Biochemist: The target is a HicB family antitoxin from a type II toxin-antitoxin system of Ignavibacteriota, possibly just one domain. What is the site like?

Structural biologist: It combines a helical face, bearing acidic and hydrophobic side chains, with neighbouring strands and loops.

Biochemist: The target sequence is MEYLIIIEKSKTGYSAYPPDLPGVGVTGKTKKLVLALIKEAIEFHLEDIYSSGKKIPKPKNEAATVTVKIKAA

Our starting minibinder, of 94 residues, is SPIRRKSRREAAAFLRRYARGIAEQAERDEEVSRDPEARELAERVKRAAADGSEEALRELMRANERLLEIMQEIHPRYERFAGAFRRLRERLEQ

Predicted structure:
């Protein structure tokens, strides 16, 4: 099962969160670190949902890119 | 397929890494790092994470919880970090 991850880069580092799983997020100094942390965070979160007898949320979000033409101001 | 159950040892190891990341973010965030209590809590979290003992783990959980409260009061965007921490803390306090 694959969940989309949003990675936010800022001047102070990185954060990551899965849009389909509210209340899950991690932060760290490098992209590599946050990718490892968010994977584990999601695994713990899904285990908690399952152990509570609740249905595992299905991944619903997708990412895409579009090409646009931009004229100089 | 069933979710693999992680051990208490795995959960504690992850919580230490997770809380260290929060403490380091608090130190990097200009507005959070102005708060003397937040700076002290971040240092306590890092020290407790490095210790590795059960007593240090309980100290880490107390300090990081308070640190996240301060961070959320300053920037609500930190709310999304609290859920994973709370679930891990509850699991470890069983």
């Amino acid at each position: 099962m694959e969940y989309l991850i949003i990675i936010e880069k800022s001047k102070t580092g990185y954060s990551a969160y899965p849009p389909d799983l509210p209340g899950v997020g991690v932060t760290g100094k490098t992209k590599k670190l946050v990718l490892a942390l968010i994977k584990e965070a999601i695994e713990f979160h899904l285990e908690d949902i399952y152990s509570s007898g609740k249905k595992i949320p299905k991944p619903k979000n997708e990412a895409a890119t579009v090409t646009v033409k931009i004229k100089a101001a | 397929s069933p979710i693999r159950r992680k051990s208490r040892r795995e959960a504690a190891a992850f919580l230490r890494r997770y809380a260290r990341g929060i403490a380091e973010q608090a130190e990097r965030d200009e507005e959070v790092s102005r708060d003397p209590e937040a700076r002290e809590l971040a240092e306590r979290v890092k020290r407790a994470a490095a210790d590795g003992s059960e007593e240090a783990l309980r100290e880490l959980m107390r300090a990081n919880e308070r640190l996240l409260e301060i961070m959320q009061e300053i920037h609500p965007r930190y709310e999304r970090f609290a859920g994973a921490f709370r679930r891990l803390r509850e699991r470890l306090e069983q």

How do they meet?

Structural biologist: The binder's opening loop lies against target Glu43, Phe44 and Glu47. Its first helix reaches from that helical face to target Thr12, and its fifth covers target Gly23 to Thr27. All structures and outcomes here come from prediction, not measurement. Each trial alters the working design, the best so far, and its mutations carry forward only if it comes out ahead.

Biochemist: What do K6L and E69R do in the first trial?

Structural biologist: The modelled interface deteriorates, and no reliable pose emerges. Binder Lys6 forms a salt bridge with target Glu43, which leucine cannot do. That is the likelier cause, since binder Glu69, in the fourth helix, has no stable contact with the target.

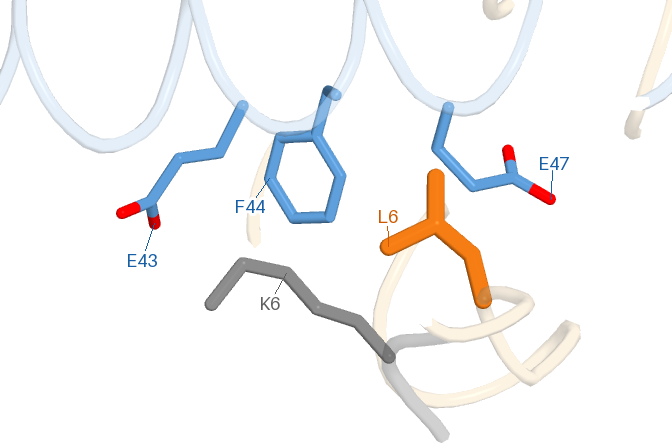
K6L beside target Glu43, Phe44 and Glu47, with the old side chain gray, the new orange and target residues blue. The close-ups each come from a single predicted structure, whose polar contacts are dashed; the discussion ignores those that don't recur across predictions.

Biochemist: And F14L with Q25H, in the first helix?

Structural biologist: That design is predicted to bind more weakly. Binder Phe14 spreads across target Leu37, Glu40, Ala41 and Phe44, whereas the smaller leucine reaches only Glu40. Binder His25 also lacks glutamine's hydrogen bond to target Thr12, so either mutation could be responsible.

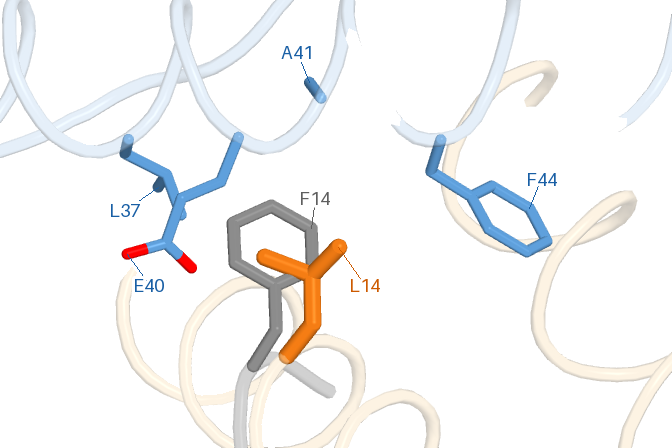
F14L with target Leu37, Glu40, Ala41 and Phe44.

Biochemist: Suppose F14L comes with E10L and R80N?

Structural biologist: By the model, it is far less likely to bind, and its placement is uncertain. Binder Glu10 only grazes the target, but the mutations also remove the Phe14 ring and Arg80, which pairs with target Glu8 and rests against target Tyr17. The losses may compound.

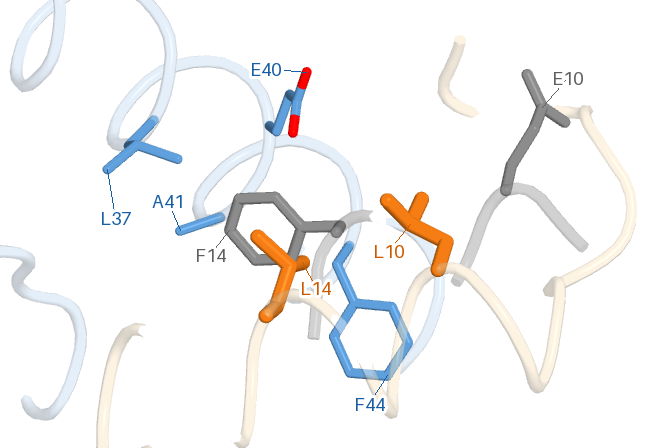
F14L and E10L with target Leu37, Glu40, Ala41 and Phe44.

Biochemist: What about Y18F and Q25N?

Structural biologist: The modelled interface improves, and this becomes the working design. Binder Phe18 still meets target Val26 but gives up tyrosine's hydrogen bond to the Gly25 backbone. The shorter binder Asn25 keeps the bond to target Thr12, and binder Ile3 gains contact with target Tyr50. These contacts do not clearly explain the gain.

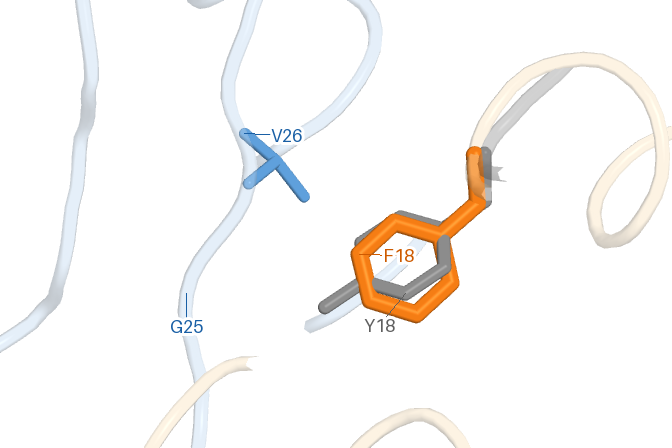
Y18F with target Gly25 and Val26.

Biochemist: How do F18K and R28H fare?

Structural biologist: They are inferior by the score. Binder Lys18 bonds to the target Gly25 backbone but abandons Val26, suggesting that hydrophobic contact matters more there. Binder His28 also loses arginine's hydrogen bond to the target Thr12 backbone.

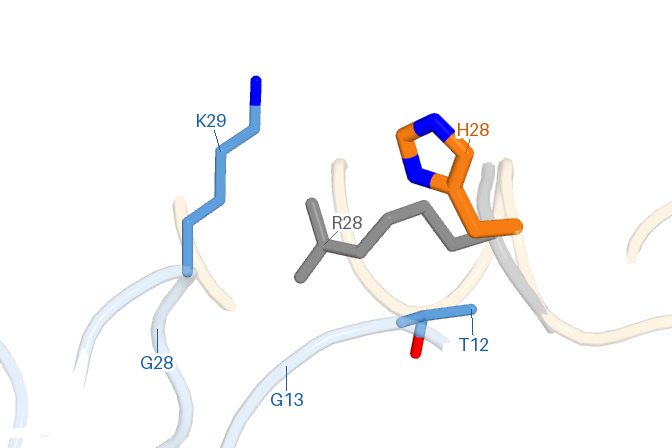
R28H with target Thr12, Gly13, Gly28 and Lys29.

Biochemist: And P2R with K6R, in the opening loop?

Structural biologist: The score is essentially unchanged. Binder Arg6 bridges both target Glu43 and Glu47 and bonds to the Glu40 backbone, but replacing binder Pro2 sacrifices contact with target Tyr50. The effects may cancel, and neither mutation is kept.

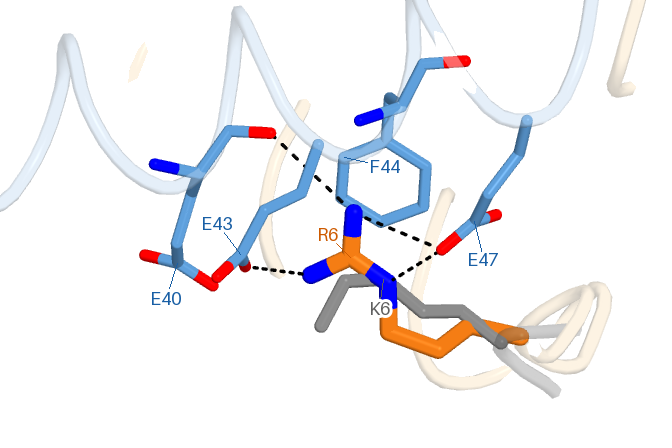
K6R with target Glu40, Glu43, Phe44 and Glu47.

Biochemist: What happens with R80P and F81Y in the fifth helix?

Structural biologist: Predicted binding is weaker. Binder Tyr81 keeps phenylalanine's contacts, but Pro80 only brushes target Gly23, where arginine lies along Tyr17 and Gly23 to Gly25. Binder Ala84 also loses its backbone bond to Gly23, perhaps because proline disturbs the helix.

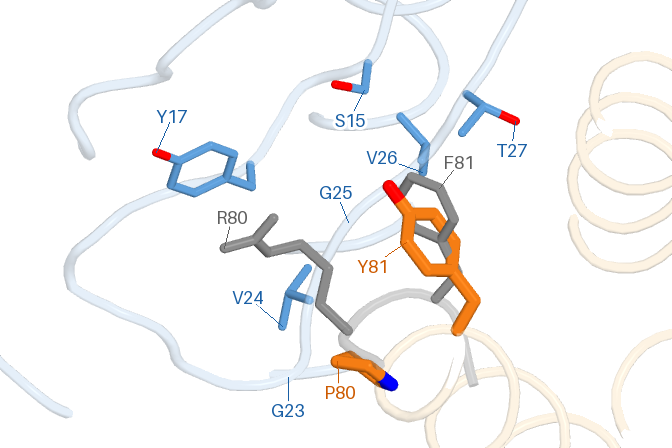
F81Y and R80P with target Ser15, Tyr17 and Gly23 to Thr27.

Biochemist: How about R5K, K6R and F18E together?

Structural biologist: The modelled interface deteriorates sharply. Binder Arg6 engages the target's glutamates, but Lys5 loses arginine's salt bridge to target Glu47, and binder Glu18 scarcely reaches target Val26. As with lysine, a charge at position 18 seems a poor replacement for the ring.

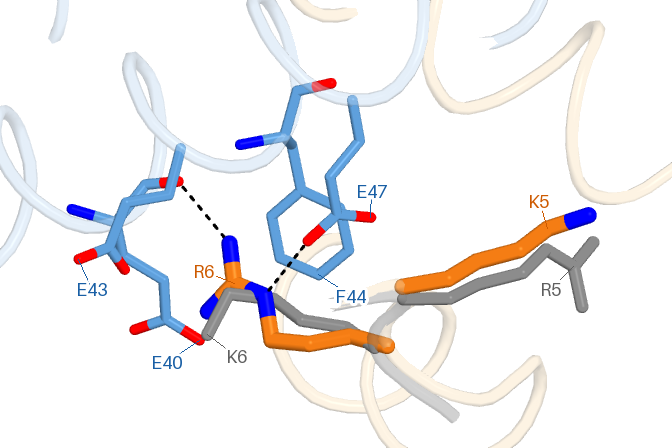
K6R and R5K with target Glu40, Glu43, Phe44 and Glu47.

Biochemist: And R28Q with F81M?

Structural biologist: The design is about equally likely to bind, by the model. Binder Met81 covers target Gly25 to Thr27 as phenylalanine does. Binder Gln28 stays against target Thr12 without the backbone hydrogen bond, so that bond appears dispensable.

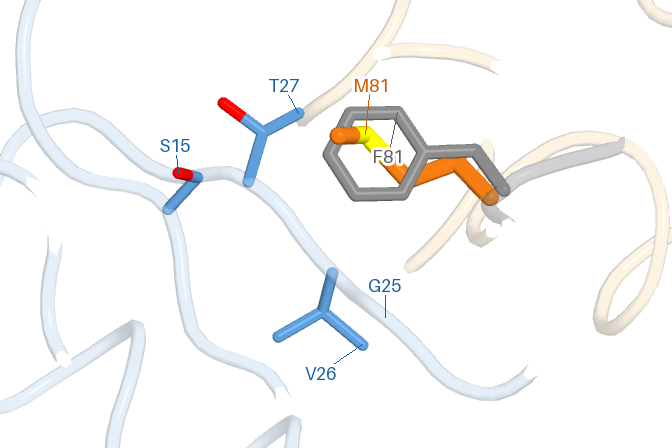
F81M with target Ser15, Gly25, Val26 and Thr27.

Biochemist: What do K6Y and F81L give?

Structural biologist: A design predicted to bind more weakly. Binder Tyr6 trades the salt bridge to target Glu43 for a hydrogen bond and loses the backbone bond to Glu47. Binder Leu81 keeps target Val26 and Thr27 but leaves Gly25. I suspect the missing charge, though it is not isolated.

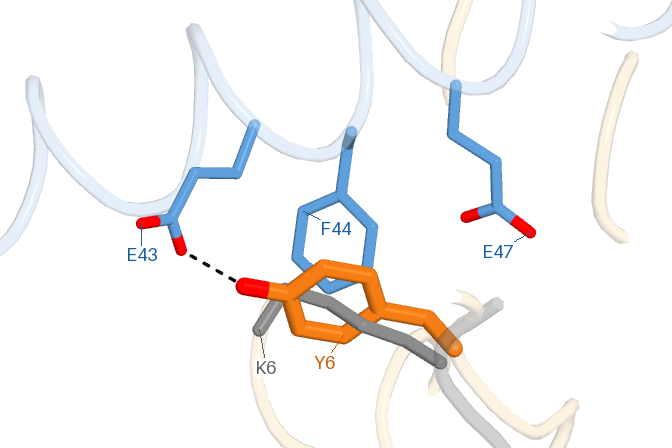
K6Y with target Glu43, Phe44 and Glu47.

Biochemist: Then R17I with R28Q?

Structural biologist: It is far inferior by the score, with no dependable binding arrangement. Isoleucine cannot replace the salt bridge from binder Arg17 to target Glu40. Since R28Q is tolerated alongside F81M, that loss is the likelier explanation.

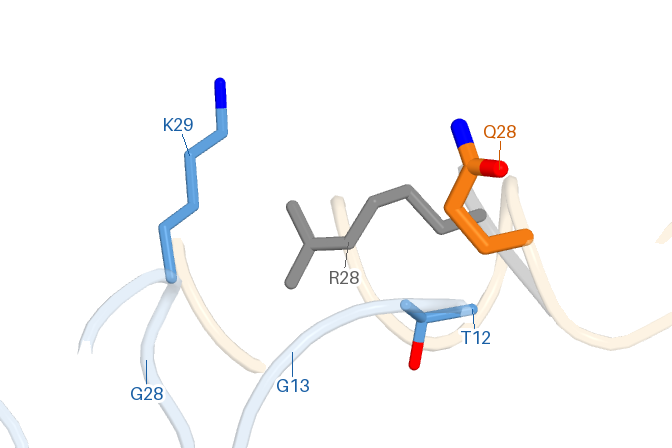
R28Q with target Thr12, Gly13, Gly28 and Lys29.

Biochemist: What follows from G21A and A84T?

Structural biologist: The modelled interface improves greatly, giving a new working design. Binder Ala21 settles against target Thr27, which glycine hardly reaches. Binder Thr84 retains the backbone bond to target Gly23 and adds a hydrogen bond to the Gly25 backbone. A small hydroxyl side chain plausibly suits this exposed backbone, while alanine may steady the first helix.

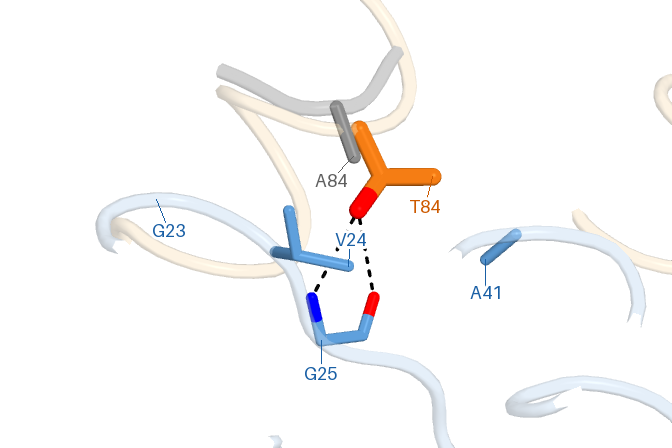
A84T with target Gly23, Val24, Gly25 and Ala41.

Biochemist: And adding K6R, A11L and F81L?

Structural biologist: This is predicted to bind more tightly, and all are carried forward. Binder Arg6 adds a salt bridge to target Glu47 and a hydrogen bond to the Glu40 backbone. Binder Leu11 offers target Phe44 a larger hydrophobic partner, while Leu81 keeps target Val26 and Thr27 but releases Ser15 and Gly25. No mutation can be credited alone.

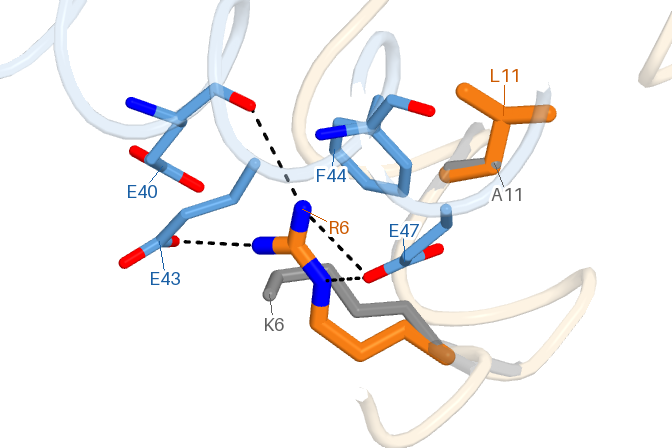
K6R and A11L with target Glu40, Glu43, Phe44 and Glu47.

Biochemist: How does it respond to R6I, R80W and T84F?

Structural biologist: It becomes less likely to bind, by the model. Binder Ile6 forfeits the salt bridges, Trp80 shifts away from target Tyr17, and Phe84 touches target Val24 and Ala41 but loses threonine's hydrogen bonds. Hydrophobic contact apparently does not repay the polar losses.

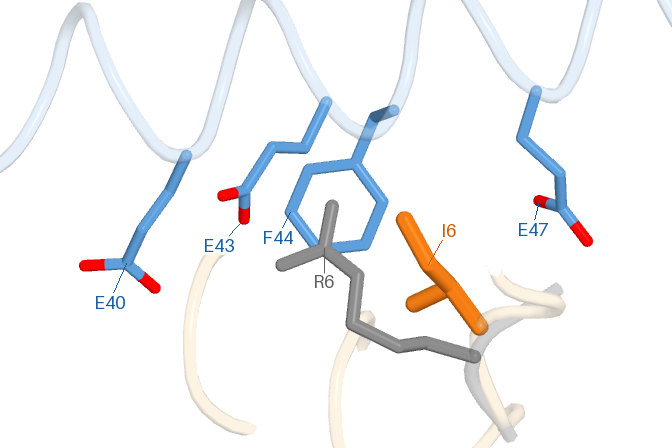
R6I with target Glu40, Glu43, Phe44 and Glu47.

Biochemist: And R6L with T84L?

Structural biologist: Predicted binding is much weaker, and the model cannot place the binder confidently. Leucine can reproduce neither binder Arg6's pairing with the target's glutamates nor Thr84's side-chain bonding to the target backbone, so two anchors probably fail together.

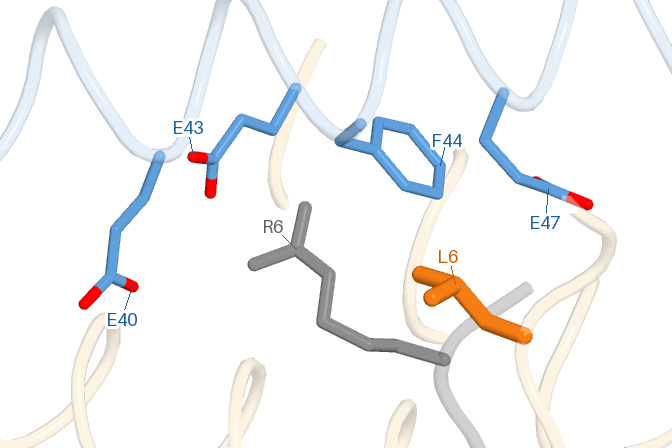
R6L with target Glu40, Glu43, Phe44 and Glu47.

Biochemist: What about R5Q, L11A and D29E?

Structural biologist: The modelled interface holds roughly steady. Binder Gln5 rests against target Glu47, giving up arginine's bonds to Asp48 and Ser51. Binder Ala11 still reaches target Phe44, and Glu29 adds a hydrogen bond to target Thr12. Neither Arg5 nor Leu11 looks essential, though both stay.

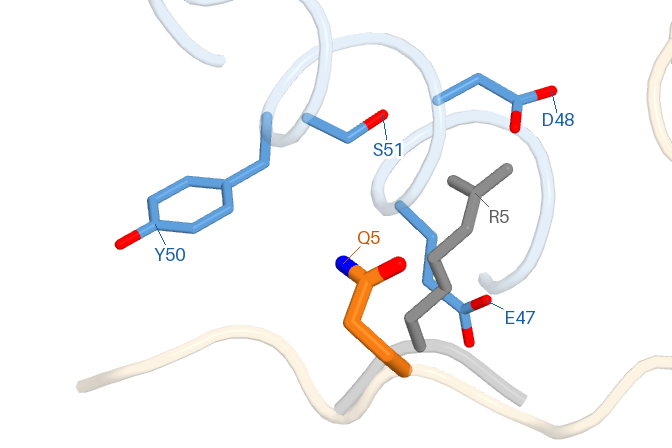
R5Q with target Glu47, Asp48, Tyr50 and Ser51.

Biochemist: And N25E, L81A and G83D?

Structural biologist: They score about level with the working design. Binder Glu25 keeps the hydrogen bond to target Thr12 but not to Thr27. Binder Ala81 largely withdraws from the strand, while Asp83 meets target Gly23. Bulk at position 81 seems optional here.

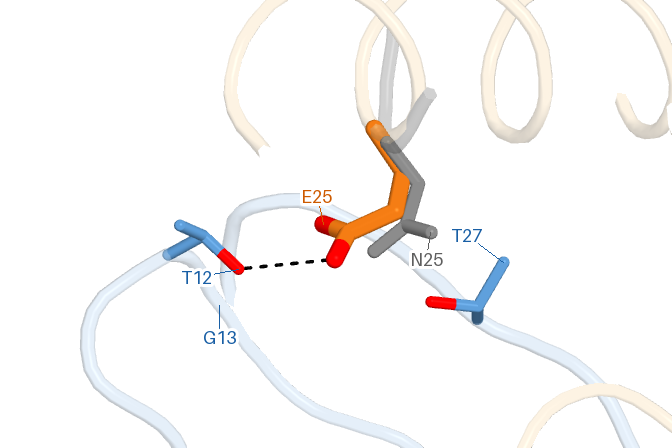
N25E with target Thr12, Gly13 and Thr27.

Biochemist: What comes of I22V with R87G?

Structural biologist: Predicted binding barely changes. Binder position 22 only skims target Thr27 either way. Binder Gly87 loses arginine's bond to the target Gly23 backbone, but new backbone bonds from binder Arg80 and Thr84 may compensate.

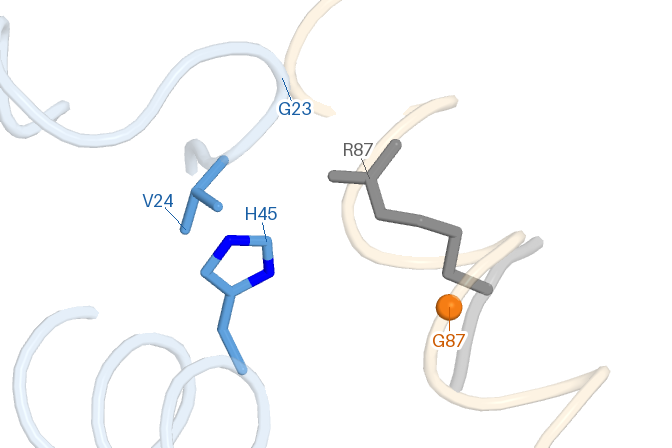
R87G with target Gly23, Val24 and His45.

Biochemist: And A21E with R80K?

Structural biologist: Again the score is much the same. Binder Glu21 reaches further than alanine, touching target Thr27, Gly28 and Leu37 and bonding to the Lys29 backbone, without evident benefit. Binder Lys80 preserves most of arginine's contacts, including target Tyr17.

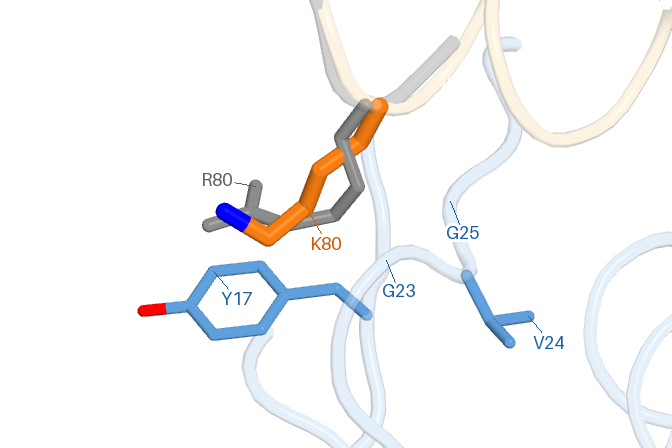
R80K with target Tyr17, Gly23, Val24 and Gly25.

Biochemist: Which design is best overall?

Structural biologist: The one carrying K6R, A11L, Y18F, G21A, Q25N, F81L and A84T. It is far superior to the start by the score, with a confidently predicted interface.

Its sequence is SPIRRRSRRELAAFLRRFARAIAENAERDEEVSRDPEARELAERVKRAAADGSEEALRELMRANERLLEIMQEIHPRYERLAGTFRRLRERLEQ

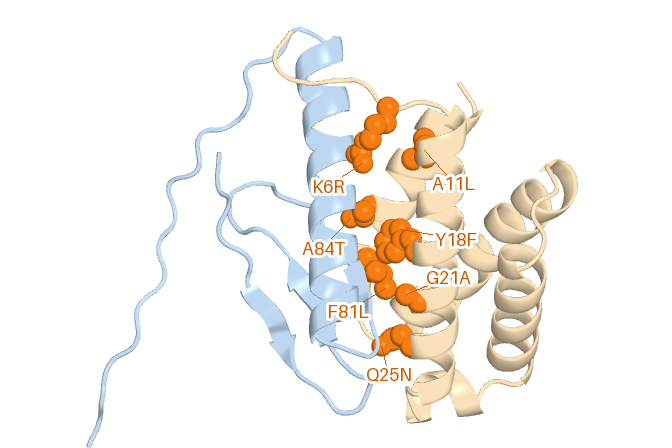
The final complex, with the target pale blue, the binder pale orange and side chains differing from the start as orange spheres.

Biochemist: So what does this target want from a binder?

Structural biologist: The predictions favor positive charge at binder positions 6 and 17, facing target Glu40, Glu43 and Glu47. They favor hydrophobic cover for target Phe44 and Val26, with phenylalanines at binder positions 14 and 18, supported by Leu11 and Leu88. Along target Gly23 to Gly25, they favor threonine at binder position 84 and a long, basic side chain at 80, while binder position 25 suits a hydrogen-bonding partner for target Thr12. Binder positions 5, 21, 81 and 87 appear more forgiving.

Avoid uncharged residues at binder positions 6 and 17, leucine at 14, charge at 18, proline at 80 and large hydrophobic groups at 84. Because the mutations always come in combinations, each of these preferences remains an inference.